Client: My target is a non-specific lipid-transfer protein from Solanaceae: MAISRKLVKPLSLLLLYMVLLAESPPRAEAAITCSTVVNSLIPCLSYVMNGGKVPPTCCQGIKSLYGAAKTAADRRSVCSCLKTAASSVSGINFKNAAALPGKCGVKNIPFKISPKADCSKVK

My starting design is a 78-residue minibinder: SKEEFAQNIFQVNLIVARYRIKNKNPNISEEELEEKMLEIVQKLEPKKEEIVKEEDDEDKIIAKLKKAFDERMEKELN

Co-folded model of the target and the binder:
């Protein structure tokens, strides 16, 4: 009686799985994927879109990402992801985005949320 | 690859779309939110595939995917 696998069709739930794409798999040295970057910074969305207070979890995400980007390749990957993300969505206030590292007390961030970032210069 | 590039853009826009729907509708149930997200994916995944077939220029891929999401979100947020 407890086996209702036939009802998984609700809604093409495999497509619901697509919404969970935030869980991209590989953990190699190139484990900093764009999905990882964006998911780390989801708590920052309220500030970069609407302003106001920066949630503490946003700052935690920025610091975690900064600490995880240990190689030049890692830092360029993060830069490319943020540049692409900044270019591809509407509603981001880029002045708020530029202010985030300072508001979180993180100096010398090698990447920024900007469609104009030059990722080839990131060391 | 351009397929991976387009998929990354698609994912970013899905994450932002989810945030915007919940922000507009703070009392939405998780079930209803996921149903809306499924509808978005069903409508836009074929457009992503079409765009990837048509375009080799990353800037054009960005622009077309952004436009597709903006048009869909107008419906969802108004």
């Amino acid at each position: 009686m407890a086996i209702s696998r036939k009802l998984v069709k609700p809604l093409s739930l495999l497509l619901l799985y697509m919404v969970l794409l935030a869980e991209s798999p590989p953990r190699a040295e190139a484990a900093i994927t764009c999905s990882t970057v964006v998911n780390s910074l989801i708590p920052c969305l309220s500030y970069v879109m609407n302003g106001g207070k920066v949630p503490p979890t946003c700052c935690q995400g920025i610091k975690s990402l900064y600490g995880a980007a240990k190689t030049a390749a890692d830092r360029r990957s993060v830069c490319s992801c943020l540049k692409t993300a900044a270019s591809s969505v509407s509603g981001i206030n880029f002045k708020n985005a530029a202010a985030l590292p300072g508001k979180c007390g993180v100096k010398n961030i090698p990447f920024k949320i900007s469609p104009k970032a030059d990722c080839s210069k990131v060391k | 690859s351009k397929e991976e590039f387009a998929q990354n853009i698609f994912q970013v826009n899905l994450i932002v779309a989810r945030y915007r729907i919940k922000n507009k509708n703070p009392n939405i149930s998780e079930e209803e939110l996921e149903e809306k997200m499924l509808e978005i994916v069903q409508k836009l995944e074929p457009k992503k595939e079409e765009i990837v077939k048509e375009e080799d220029d990353e800037d054009k891929i960005i622009a077309k995917l952004k436009k597709a999401f903006d048009e869909r979100m107008e419906k969802e947020l108004n």

Where does it sit?

Consultant: Binder helix 1 lies across target V38, I42, L45, M49, A85 and V89, a largely hydrophobic surface, while helix 3 meets target S87, S88 and S90. All structures and outcomes here are computed predictions, not assay results.

Client: Is predicted binding impaired by mutating the binder from Q to V at position 11 and K to Y at position 66? Q11 grazes target L21 and S35; K66 rests against target S88 and S90.

Consultant: Yes, predicted binding is severely impaired, with no reliable placement. A rigid ring may fit poorly where flexible lysine lies, but either mutation could be responsible.

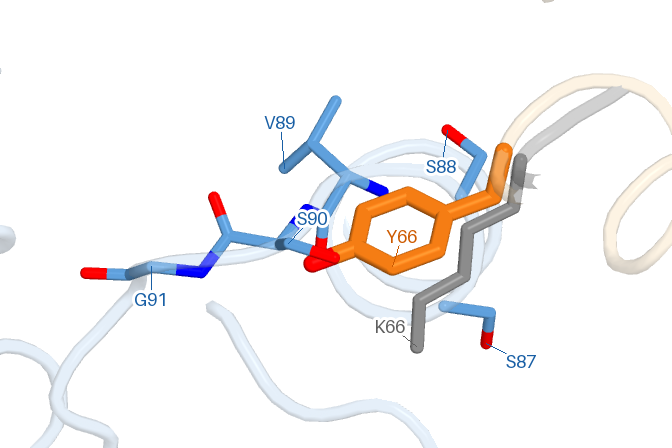
K to Y at position 66 is overlaid on the earlier pose, with the old side chain gray, the new orange and target S87 through G91 blue. Throughout, dashed lines are the polar contacts of just the one model drawn; some don't hold up in repeat predictions, and the text doesn't count them.

Client: Is weaker binding predicted with Q to I at position 11, M to I at position 37 and K to T at position 66? Unlike the other two, M37 has no persistent target contact.

Consultant: Yes, much weaker binding is predicted, and the pose is uncertain. Threonine may lack lysine's reach, though losing Q11 again could also matter.

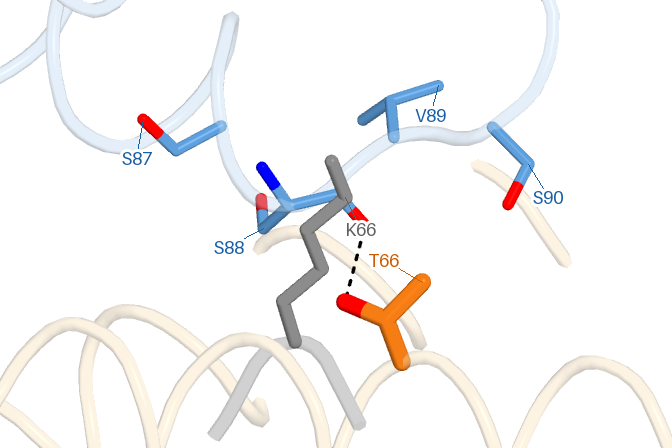
K to T at position 66 appears beside target S87 through S90.

Client: Do L to V at position 14 and Y to L at position 19 leave modelled binding unchanged? L14 makes no lasting contact; Y19 lies against target L45, S46 and M49 and hydrogen-bonds to N50.

Consultant: No, predicted binding drops sharply, without a dependable pose. Leucine lacks tyrosine's broad ring and hydroxyl, a plausible cause.

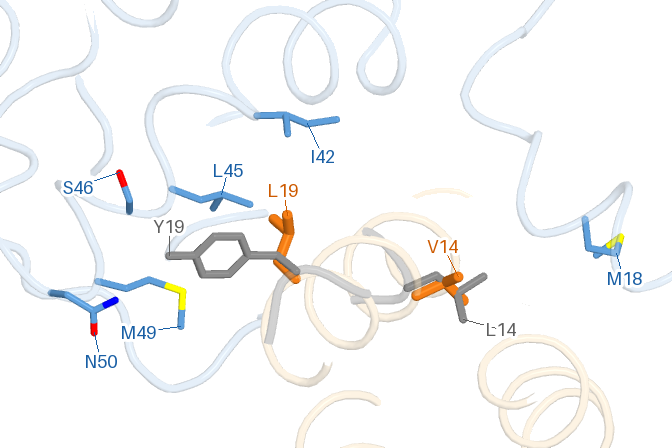
Y to L at position 19 and L to V at position 14 are overlaid on the earlier pose near target L45, S46, M49 and N50.

Client: Is computed binding worse or better with F to L at position 5, L to M at position 38 and Q to L at position 42? F5 contacts target T84, L38 brushes target L13, and Q42 has no regular target partner.

Consultant: It is predicted to be better, so this variant becomes the working design. The pose shifts: binder M38 meets target S12, L5 only grazes target T84, and Y19 trades target S46 and M49 for I42. Binder N13 now bonds to the side chain of target S88 instead of its backbone. The helices may seat better, but no single mutation earns the credit.

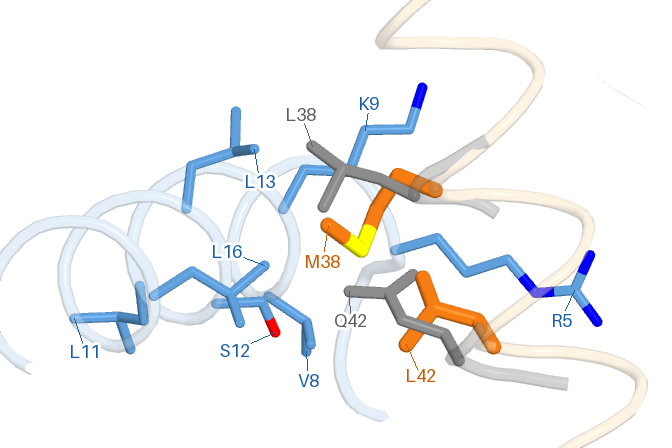
L to M at position 38 and Q to L at position 42 appear with target K9, S12 and L13.

Client: Do V to S at position 16 and I to L at position 62 undermine the working design? V16 touches target V89; I62 touches target S87 and S88.

Consultant: Yes, they undermine predicted binding. In a shifted pose, S16 touches target M49 and bonds to the S90 backbone, while L62 only skims target T84 and S88. Binder I9 and V12 lose packing, which new hydrogen bonds apparently cannot repay.

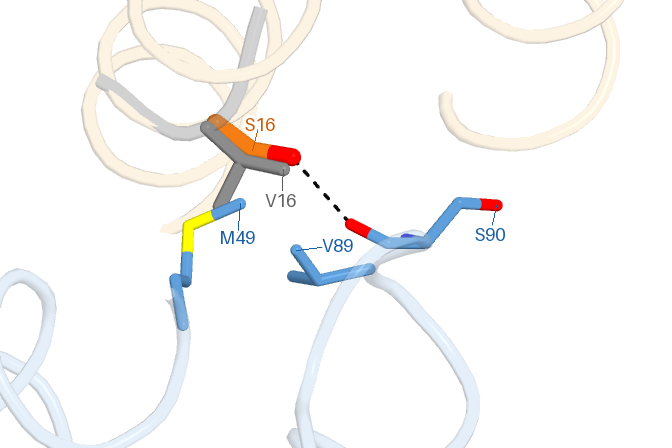
V to S at position 16 is shown near target M49, V89 and S90, with the old binder overlaid on the new pose.

Client: Would reverting L to F at position 5 and M to L at position 38 improve our hit? L5 grazes target T84, and M38 contacts target S12.

Consultant: No, the prediction is a setback. F5 regains packing against target T84, but L38 makes no stable contact. Binder L42 remains, so the earlier gain probably depends on L5, M38 or both.

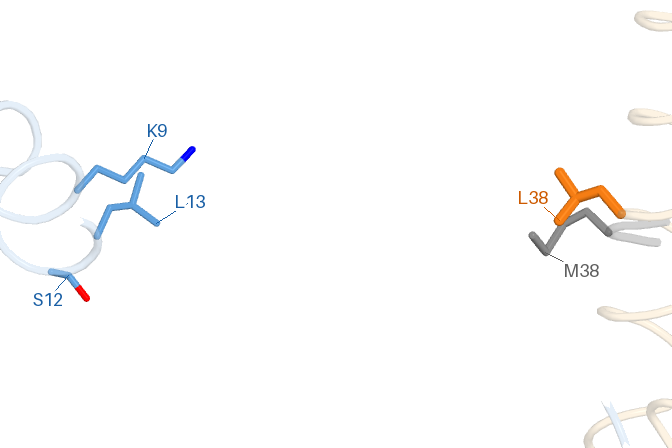
M to L at position 38 appears beside target K9, S12 and L13.

Client: Is predicted binding impaired by N to H at position 13 and L to Q at position 42? N13 hydrogen-bonds to target S88; L42 has no consistent contact.

Consultant: Yes, modelled binding is badly impaired, and no trustworthy pose emerges. Histidine's larger ring may not reproduce asparagine's bonding geometry.

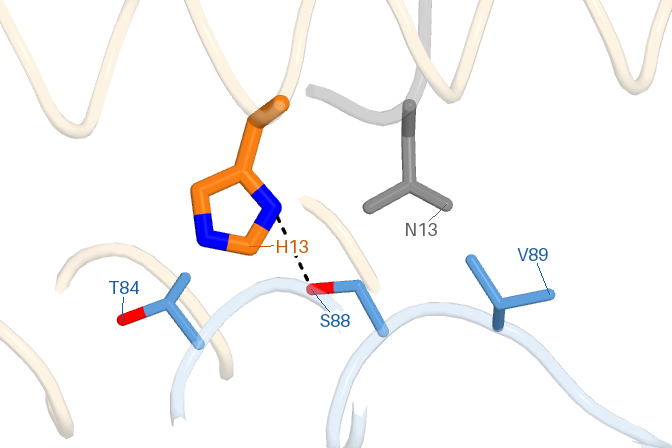
N to H at position 13 appears with target T84, S88 and V89.

Client: Is weaker binding expected from K to T at position 66 and D to N at position 70? K66 lies along target S88 and S90, and D70 hydrogen-bonds to that same S90.

Consultant: Yes, far weaker binding is expected, with the placement unresolved. Shortening one side chain and removing both charges may loosen the hold on this target loop.

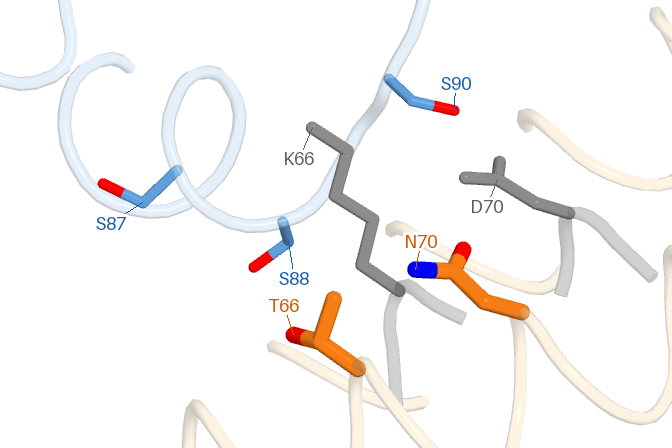
K to T at position 66 and D to N at position 70 appear with target S87, S88 and S90.

Client: Do R to K at position 20, N to Q at position 23 and L to Q at position 42 leave computed binding unchanged? R20 brushes target M49 and S90; the others lack steady contacts.

Consultant: Yes, predicted binding is about the same, and the working design stays. K20 bonds to the backbone of target S90, and Q23 grazes target N50. Since Q42 is tolerated here, H13 looks the likelier cause of the earlier loss.

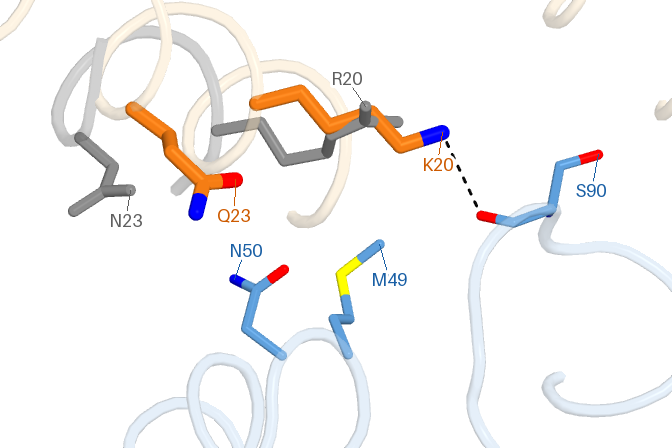
R to K at position 20 and N to Q at position 23 appear with target M49, N50 and S90.

Client: Is modelled binding worse or better with L to M at position 5, E to D at position 35 and D to L at position 70? L5 and E35 lightly touch target T84 and K9 respectively; D70 bonds to target S90.

Consultant: Much worse in the prediction, with no convincing pose. Leucine's side chain cannot hydrogen-bond, which again casts suspicion on losing D70 without isolating it.

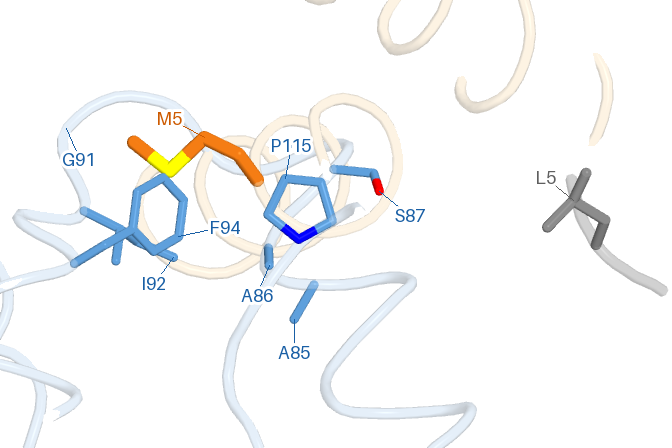
L to M at position 5 is overlaid on the earlier pose, with target A85, S87, I92 and F94 drawn.

Client: Do N to I at position 13, R to K at position 20 and K to P at position 66 undermine the working design? N13 bonds to target S88, R20 skims target M49 and S90, and K66 contacts both serines.

Consultant: Yes, expected binding suffers greatly. I13 merely grazes target S88, and K20 makes no lasting contact. P66 touches target S87 and S88, but binder I9 and I62 lose their packing there. Proline may distort helix 3, compounding the lost hydrogen bond.

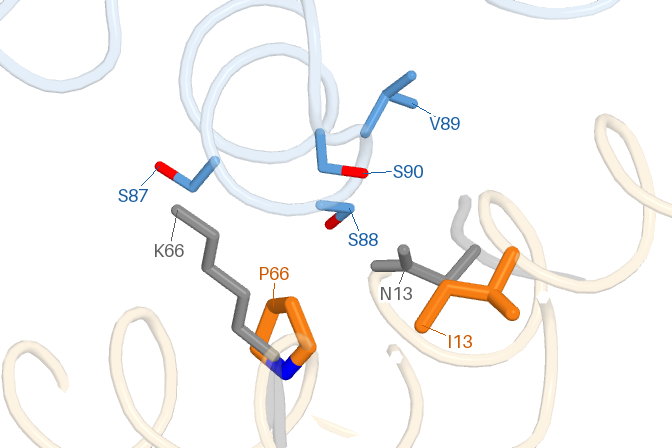
K to P at position 66 and N to I at position 13 appear with target S87 through S90.

Client: Would L to V at position 5, V to A at position 12 and E to H at position 39 improve our hit? L5 brushes target T84, V12 nestles against target V38 and A85, and E39 has no regular target partner.

Consultant: No, a major setback is predicted, with no reliable pose. Alanine may leave a hydrophobic gap mid-interface, though the other mutations could contribute.

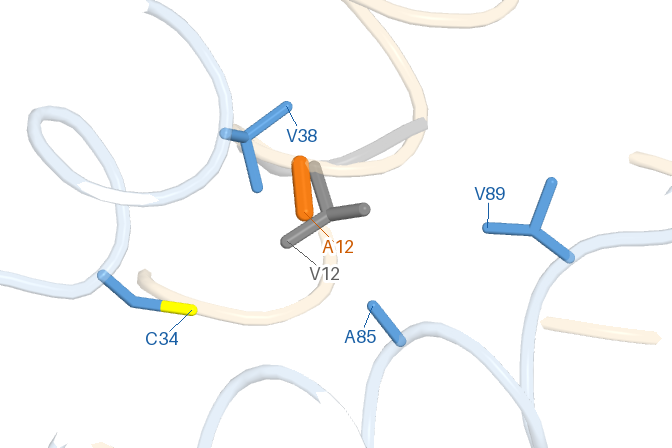
V to A at position 12 appears among target C34, V38, A85 and V89.

Client: Is predicted binding impaired by I to V at position 9, N to D at position 27 and I to R at position 62? I9 touches target S88, I62 touches target S87 and S88, and N27, in a loop, lacks steady contact.

Consultant: Yes, computed binding is heavily impaired. The pose moves, V9 and R62 meet target T84, and R62 comes close to target K83. Binder D59 gains a salt bridge to that lysine, but D70 loses target S90. Repulsion between positive charges and the lost bond probably outweigh the gains.

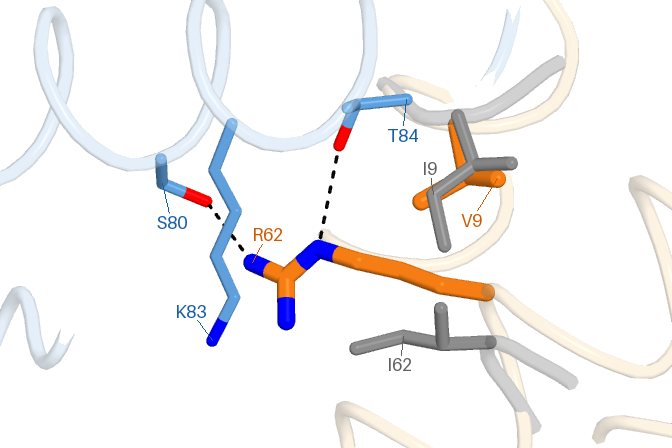
I to R at position 62 and I to V at position 9 appear near target S80, K83 and T84, with the old binder overlaid on the new pose.

Client: Is weaker binding predicted with N to F at position 8 and E to K at position 74? N8 just reaches target C34; E74 has no persistent contact.

Consultant: No, far better binding is predicted, and this variant becomes the working design. F8 packs against target C34, V38, T84 and A85. As the pose adjusts, binder V12 gains target V89, and V16 gains target M49. K74 makes no stable contact, so the ring covering a hydrophobic patch is the likelier cause, though not an isolated one.

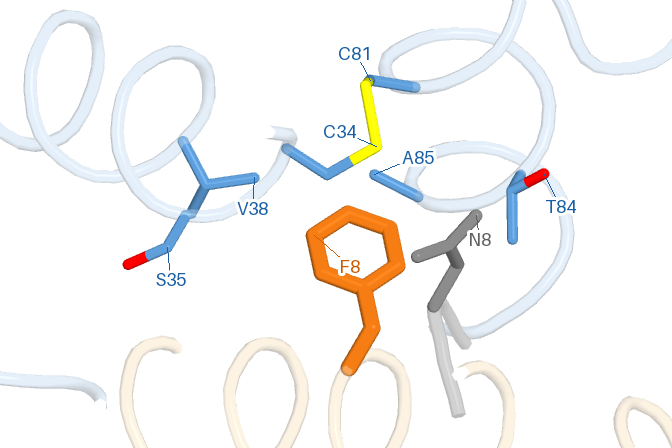
N to F at position 8 appears among target C34, V38, T84 and A85.

Client: Do N to G at position 13 and L to Y at position 42 leave modelled binding unchanged? N13 now bonds to the backbone of target S88; L42 still lacks a target partner.

Consultant: No, predicted binding falls steeply, and the placement is uncertain. Glycine removes the bonding side chain and may destabilize helix 1; tyrosine's share is unknown.

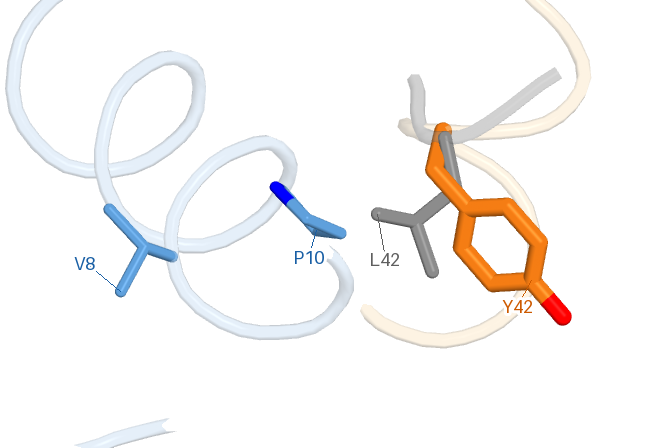
L to Y at position 42 appears with target V8 and P10.

Client: Is computed binding worse or better with V to S at position 12, N to H at position 13 and Y to Q at position 19? V12 contacts target V38, A85 and V89, N13 bonds to target S88, and Y19 spans target L45, S46, M49 and N50.

Consultant: Far worse, by prediction, with no credible pose. Binder F8 apparently cannot compensate for disturbing these three contacts together.

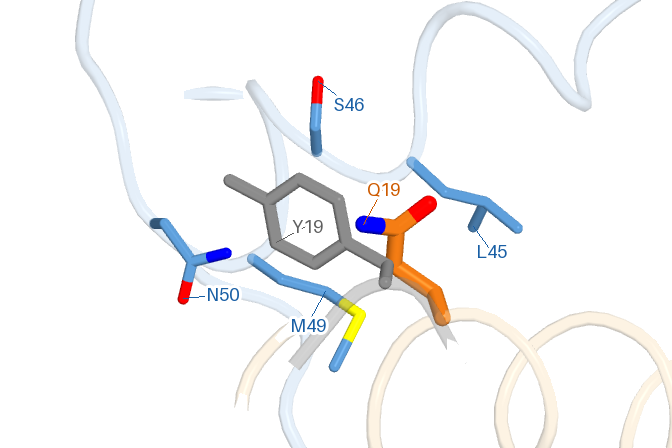
Y to Q at position 19 appears beside target L45, S46, M49 and N50.

Client: Which design is best overall?

Consultant: The one carrying F to L at position 5, N to F at position 8, L to M at position 38, Q to L at position 42 and E to K at position 74. It is predicted to bind far better than the start, with a confidently modelled interface: SKEELAQFIFQVNLIVARYRIKNKNPNISEEELEEKMMEIVLKLEPKKEEIVKEEDDEDKIIAKLKKAFDERMKKELN

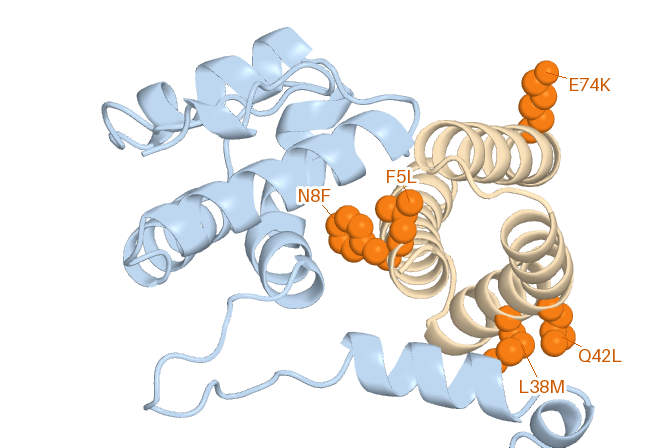
The final complex shows the target in pale blue and the binder in pale orange, with mutated side chains as orange spheres.

Client: What does this target want from a binder?

Consultant: The predictions favor a hydrophobic face on binder helix 1: aromatic F8 against target C34, V38, T84 and A85, followed by aliphatic I9, V12, I15 and V16. Alongside, Q11, N13 and aromatic Y19 hydrogen-bond to target S35, S88 and N50 respectively. On helix 3, they favor hydrophobic I62, long K66 and hydrogen-bonding D70 along target S87 through S90. Binder L5 and M38 look worth keeping together, while positions 20 and 23 appear to tolerate conservative mutations.

They disfavor small or polar replacements at binder positions 12 and 16, positive charge at 62, proline at 66, and giving up N13, Y19, K66 or D70. Because the mutations come in groups, each single-position preference remains an inference.